The target is a UPF0033 domain-containing protein from Eubacteriales, and the sequence here may cover just one domain of it. The binder is a nanobody (VHH).

Target sequence: MARFEIEIWGEMCPIPLIKAKKKLLSMECGDILVLETEHSCTSRGIVVWAKANRYLIEEEEVANGIWHLELTKTHD

Starting nanobody: QLQLVESGGGLVQAGGSLRLSCTASGSTDDMGWFRQGPGKEREFVAYISSSGGDTYYADSVKGRFTISRDNAKNTLYLQMNSLKSEDTAVYYCAASEPDPRIRLVWGKGTRVTVSS

Here is the predicted structure of the unmutated complex.
């Protein structure tokens, strides 16, 4: 199991989700995708999408307005 | 506030079996099992959807572990067969809160030790 971080800082919909989907293609099941964003709407969109696609997702506001997400790739 | 309590961990010989349980204090959405072995990072073990209709497993446990849930009892299970020493870990239950679906809630874990 490996952790991968991608850079979505400052980016708005749909770019963060496109980057997440692309990175997931290269990851193995059980790997964790780590994302950080300063936009609550970006974080919310990723959470909704991850749950709809049966990924496990954790979201935490780690500082004022800074969202940390960890997405577990549960399947291909 | 949702709470998860794991049970069923213990010491078992290689080749043996254990069944873990996780009881939630209320309704849950998707659920999963994770584990953390000695000196390792926490890793994904198994996932089950809210309805129980979709299940996924880490490659290292496919064919040996079975995840299931009983929504009437708010309980998640992990049947672990053909245990190996590398399965030694603290096992954690995780659950998504139903609406809003923005966090996982974690249990405190239950220890499984597989001796050779």
């Amino acid at each position: 199991m490996a952790r991968f971080e991608i850079e979505i800082w400052g980016e708005m919909c749909p770019i963060p989700l496109i980057k997440a989907k692309k990175k997931l293609l290269s990851m193995e099941c059980g790997d964790i995708l780590v994302l950080e964003t300063e936009h609550s709407c970006t974080s919310r969109g990723i959470v909704v999408w991850a749950k709809a696609n049966r990924y496990l997702i954790e979201e935490e506001e780690v500082a004022n307005g800074i969202w940390h997400l960890e997405l577990t790739k549960t399947h291909d | 506030q949702l709470q998860l309590v794991e049970s069923g961990g213990g010491l078992v010989q290689a080749g043996g079996s254990l069944r873990l349980s996780c009881t939630a204090s209320g309704s849950t959405d998707d659920m999963g099992w994770f584990r953390q072995g000695p000196g390792k990072e926490r890793e994904f073990v198994a996932y089950i959807s809210s309805s129980g209709g979709d299940t996924y497993y880490a490659d290292s446990v496919k064919g040996r572990f079975t995840i299931s849930r009983d929504n009437a009892k708010n309980t998640l299970y992990l049947q672990m067969n053909s245990l190996k020493s590398e399965d030694t870990a603290v096992y954690y239950c995780a659950a998504s809160e139903p609406d809003p679906r923005i966090r996982l809630v974690w249990g405190k874990g239950t220890r499984v030790t597989v001796s050779s």

The site centers on the target strand from L56 to E59, together with a helix carrying R44, V47 and K51 and loops carrying R54, T74 and H75. Residues are numbered sequentially along each chain, not by an antibody scheme. All structures and changes in binding described here are computed, and none has been measured.

## Round 1: S96Q

In the starting nanobody, S96 hydrogen-bonds to target K51. Replacing it with glutamine is favored by the calculation, and the variant becomes the current lead. Q96 rests against target I57 and hydrogen-bonds to its backbone. The longer side chain probably helps by bringing an amide within reach of the strand's main chain.

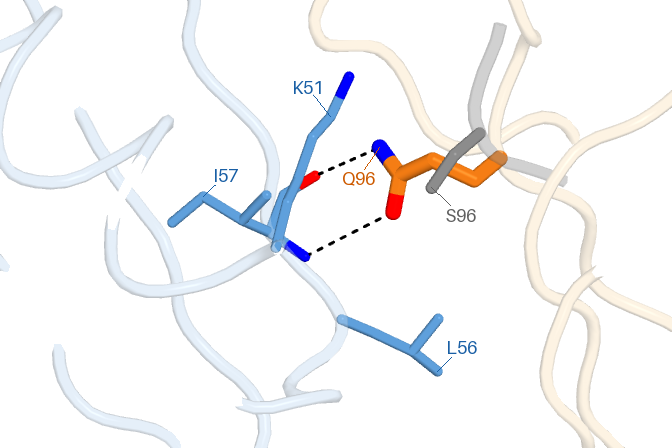
S96Q with target K51, L56 and I57, showing the old side chain in gray, the new one in orange and target residues in blue. Dashes in these pictures mark polar contacts in a single prediction; the text follows the consensus of the predictions, so the two can differ.

## Round 2: P100D

Binder P100, which has no consistent contact with the target, becomes aspartate. Predicted stability is essentially unchanged, so the current lead stays. D100 only grazes target R44, apparently too loosely for the opposite charges to pay off.

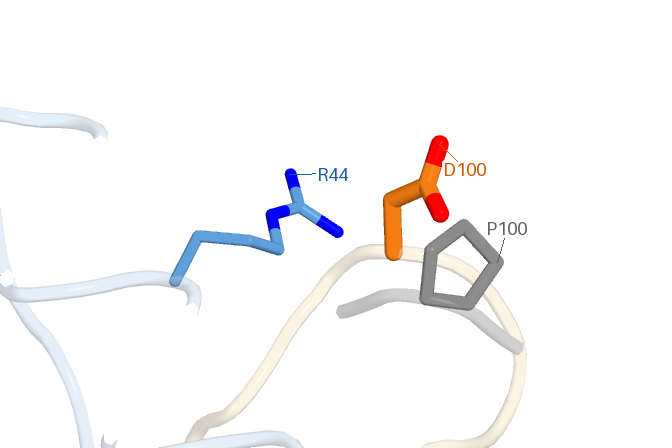
P100D beside target R44.

## Round 3: Y56D, P100L, R101Y

Binder Y56 lies against target R54, T74 and H75, while P100 and R101 have no steady partners. Changing them to aspartate, leucine and tyrosine is predicted to destabilize the complex, and the set is dropped.

D56 forms a salt bridge with target R54, but binder D54 loses its own bridge to that arginine. The L100 backbone hydrogen-bonds to target R44, which Y101 merely brushes. The two aspartates may be competing, although no single mutation can be blamed.

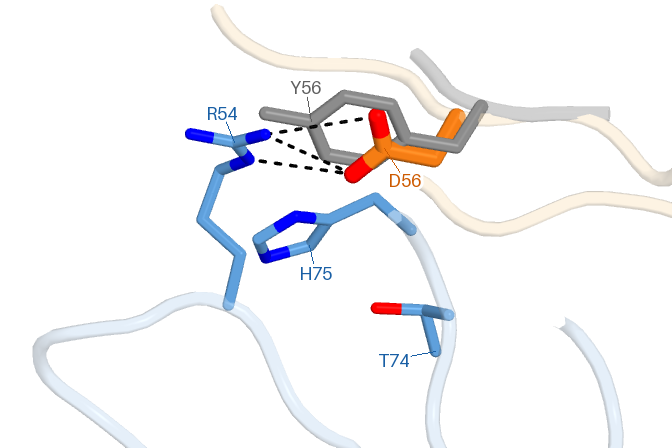
Y56D among target R54, T74 and H75.

## Round 4: I102L

Leucine replaces binder I102, which contacts target V47, I57 and E59 and pairs with E59 through a main-chain hydrogen bond. The calculation has no real preference, and isoleucine is retained. L102 keeps the main-chain bond and sits against target V47 and K51, so the two similar hydrophobic side chains seem interchangeable here.

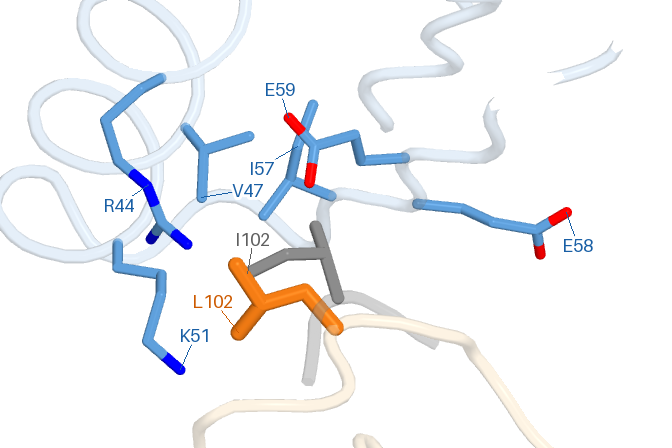
I102L with target V47, K51, I57 and E59.

## Round 5: S49K

Binder S49, which sits against target R54, becomes lysine. This is strongly disfavored by the calculation and is not kept. The variant cannot be placed reliably on the target, so its contacts are unknown. A long cationic side chain would plausibly both crowd and repel the arginine.

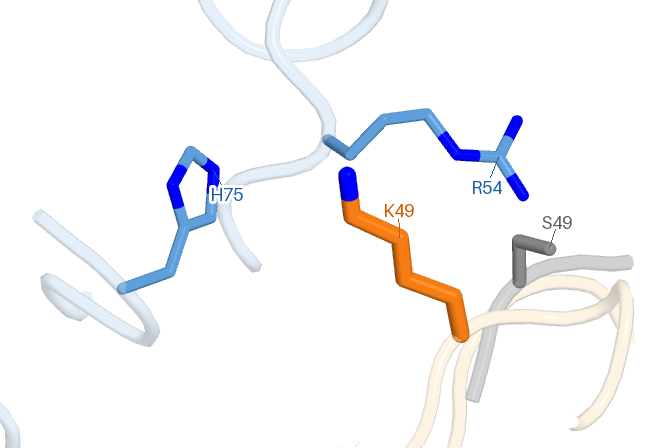
S49K near target R54 and H75.

## Round 6: I102K

Lysine takes the place of binder I102 next to target V47, I57 and E59. The mutation is predicted to destabilize the complex greatly, and the current lead stands. No dependable binding mode emerges. Despite the nearby glutamate, a positive charge may be poorly accommodated beside the target's nonpolar V47 and cationic R44 and K51.

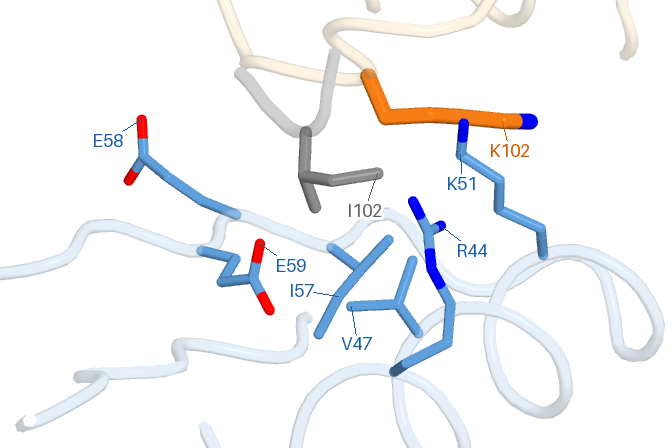
I102K overlaid on the current lead's pose, with target R44, V47, K51 and E59.

## Round 7: P100Y, I102V, L104R

These mutations alter binder P100, which has no regular partner, I102, which touches target V47, I57 and E59, and L104, which lies on target L56 and E58. The calculation strongly disfavors the combination, and it is set aside. With no trustworthy model of the complex, the cause is uncertain, and this round alone cannot separate the three changes.

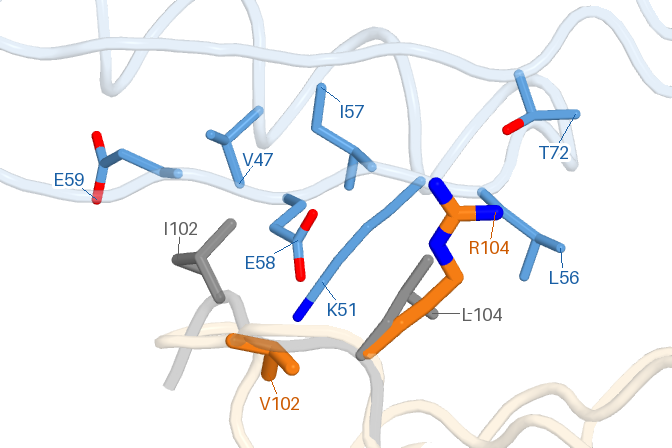
L104R and I102V overlaid on the current lead's pose, with target V47 and L56 through E59.

## Round 8: D30W, I102K, R103K

Binder D30 lightly touches target R54 and L56, and binder R103 skims target E59 and E60. Both are mutated along with I102, the neighbor of target V47, I57 and E59. A large destabilization is predicted, and nothing is carried forward. The binding mode is unresolved. I102K did much the same alone, so it could account for the result without D30W or R103K.

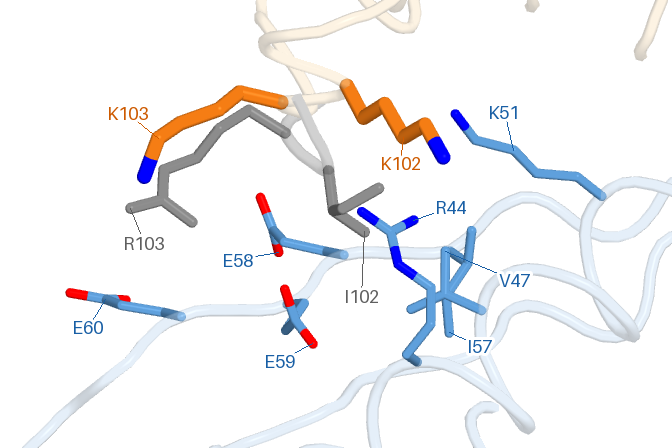
I102K and R103K placed on the current lead's pose, with target V47, K51, E59 and E60.

## Round 9: L104R

Arginine replaces binder L104, over target L56 and E58, this time with no other change. It is heavily disfavored by the calculation, so leucine stays. The nanobody finds no convincing orientation, even though arginine could in principle pair with E58. The position probably suits a compact nonpolar side chain, and this mutation could be enough to explain round 7.

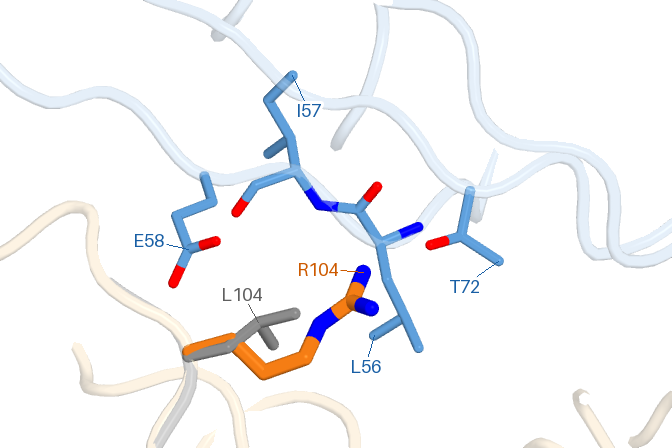
L104R placed on the current lead's pose, with target L56, I57, E58 and T72.

## Round 10: Y56S

Serine removes the ring of binder Y56 from target R54, T74 and H75. The complex is predicted to be about as stable as before, and the current lead is unchanged. S56 still touches H75 and hydrogen-bonds to the T74 backbone, which may offset the lost packing. Loss of the ring alone is therefore unlikely to explain round 3.

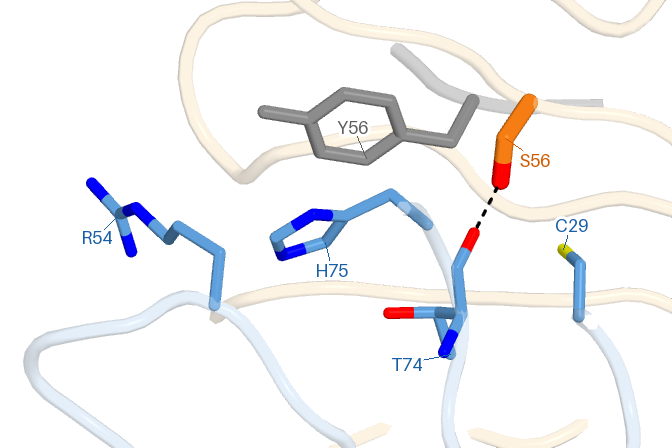
Y56S with target C29, R54, T74 and H75.

## Round 11: Q96L

Binder Q96, which contacts target I57 and hydrogen-bonds to its backbone, becomes leucine. The swap is predicted to destabilize the complex severely and is rejected. No reliable bound arrangement is found. Leucine is close to glutamine in size but lacks the side-chain hydrogen bonding of glutamine and serine, which suggests that polarity matters here.

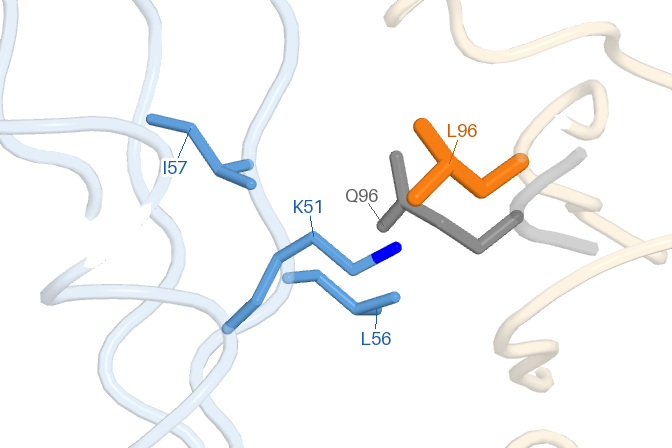
Q96L beside target K51, L56 and I57.

## Round 12: I102G

Glycine deletes the side chain that binder I102 holds against target V47, I57 and E59. The calculation favors this variant, making it the current lead, with S96Q and I102G.

G102 keeps the main-chain pairing with target E59 and gains further hydrogen bonding to it through its backbone. The backbone of binder D99 now bonds to target K51, and binder F44 picks up target C29 and T72. Glycine's small size and flexibility probably let the loop settle more closely, outweighing the lost packing.

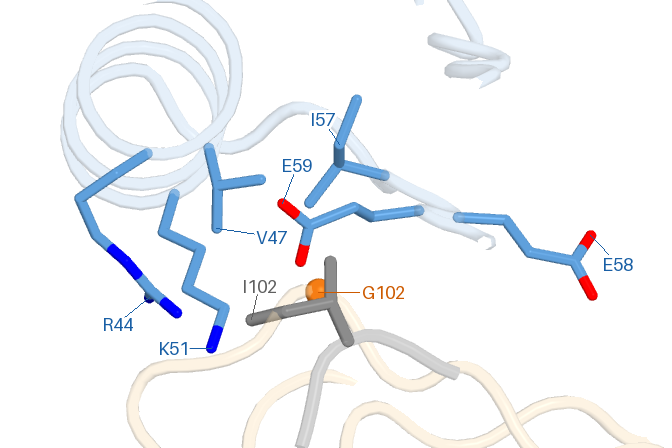
I102G with target V47, K51, I57 and E59.

## Round 13: Y47I

Binder Y47 spans target R54, L56 and T74. Isoleucine here is strongly disfavored by the calculation and is discarded. I47 still reaches L56 and T74 but not R54. That target arginine also loses its contact with binder Y56 and its salt bridge with binder D54, pairing with binder D30 instead. The tyrosine ring appears to hold it in place among its partners.

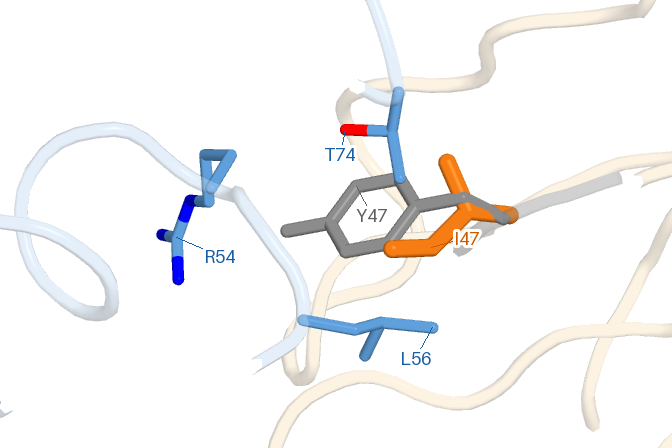
Y47I against target R54, L56 and T74.

## Round 14: R103Y

Tyrosine replaces binder R103, which in the current lead makes only glancing contact with target I57. The result is a large predicted destabilization, so arginine remains.

Y103 leans on target E59. Meanwhile, target R54 leaves binder Y47 and D54 for binder D29 and D30, much as in round 13. That rearrangement may be the cost, as may the loss of a positive charge near the target's acidic strand.

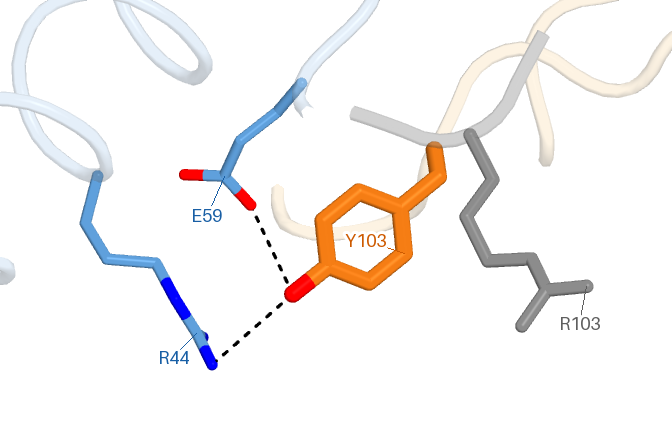
R103Y with target R44 and E59.

## Round 15: Y56T, Q96W, G102Y

Before these mutations, binder Y56 covers target R54, T74 and H75, Q96 touches target K51 and bonds to the I57 backbone, and G102 pairs with target E59. Together they are predicted to destabilize the complex sharply, and none is kept.

The nanobody shifts on the target. T56 contacts target C29 and H75 and bonds to the T74 backbone, W96 lies on target R54 and Y55, and Y102 lies on target K51, A52 and R54. Neither aromatic residue retains the hydrogen bonds to the strand. Their bulk is a likely cause, though neither is tested alone.

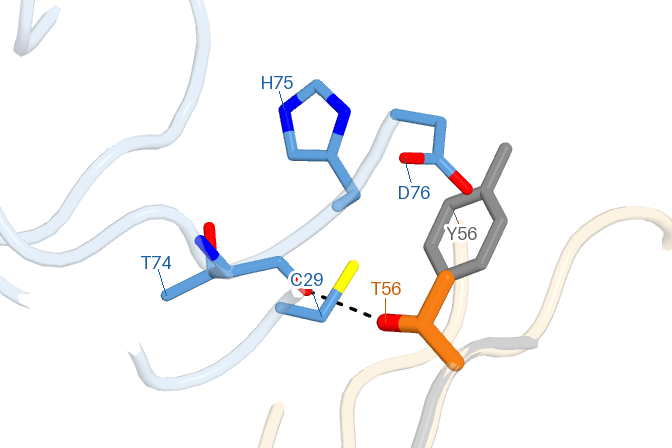
Y56T with target C29, T74, H75 and D76, the earlier binder overlaid on the new pose.

## Round 16: E97G, P100Y, R101Y

In the current lead, binder E97 just reaches target K51, and P100 brushes target R44, V47 and K51. Binder R101 forms a salt bridge with target E59, rests on target W67 and bonds through its backbone to K51, but it also sits near the like charge of target R44. The triple mutation is predicted to stabilize the complex and becomes the current lead.

Y100 contacts target V47 and E59, hydrogen-bonding to the latter. Y101 fits against target V47, K51 and I57 and bonds to the backbone of target Y55. G97 has no steady contact, while binder D29 gains a salt bridge with target K51. The rings plausibly fill the space between helix and strand while repulsion from R44 is relieved, but the credit cannot be divided among the mutations.

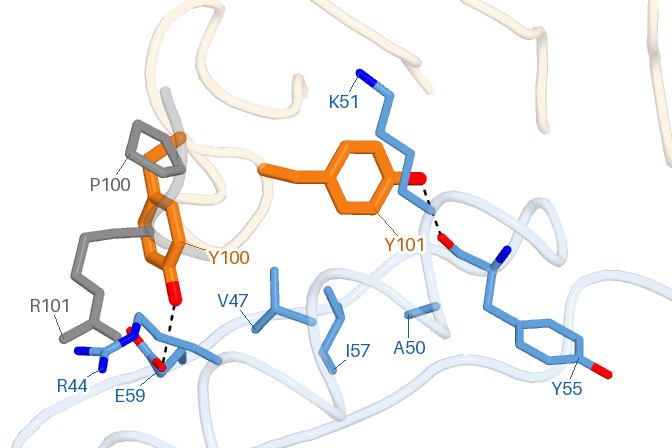
R101Y and P100Y with target V47, K51, Y55, I57 and E59, the earlier binder overlaid on the new pose.

## The resulting design

The best-ranked variant carries S96Q, E97G, P100Y, R101Y and I102G. The calculation strongly favors it over the starting nanobody and models its interface with confidence.

Final sequence: QLQLVESGGGLVQAGGSLRLSCTASGSTDDMGWFRQGPGKEREFVAYISSSGGDTYYADSVKGRFTISRDNAKNTLYLQMNSLKSEDTAVYYCAAQGPDYYGRLVWGKGTRVTVSS

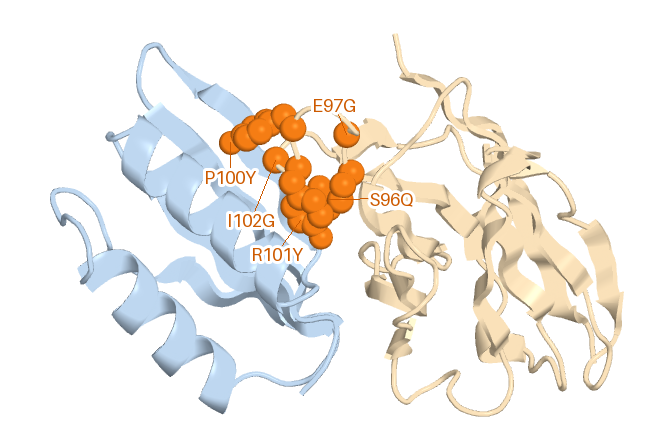
The whole final complex, with the target pale blue, the binder pale orange and side chains that differ from the start as orange spheres.

## What this target wants from a binder

The predictions favor hydrogen bonds to the target strand's backbone, from glutamine at binder position 96 to target I57 and from the main chain at 102, preferably glycine, to target E59. With that glycine present, they favor tyrosines at 100 and 101 against target V47, a pair tested only alongside E97G.

Around target R54, they favor an aromatic ring at binder 47 and a small residue at 49, with the salt bridge from binder D54 intact. Position 56 accepts tyrosine or serine. Binder L104, beside target E58, and R103 are best retained. Binder F34 and F44 supply aromatic packing and W106 hydrogen-bonds to target E58, though none of these is varied.

The predictions argue against lysine at binder 49 or 102, arginine at 104, leucine at 96, isoleucine at 47 and tyrosine at 103. More tentatively, they also disfavor bulky rings at 96 and 102 and an acid at 56 that competes for target R54.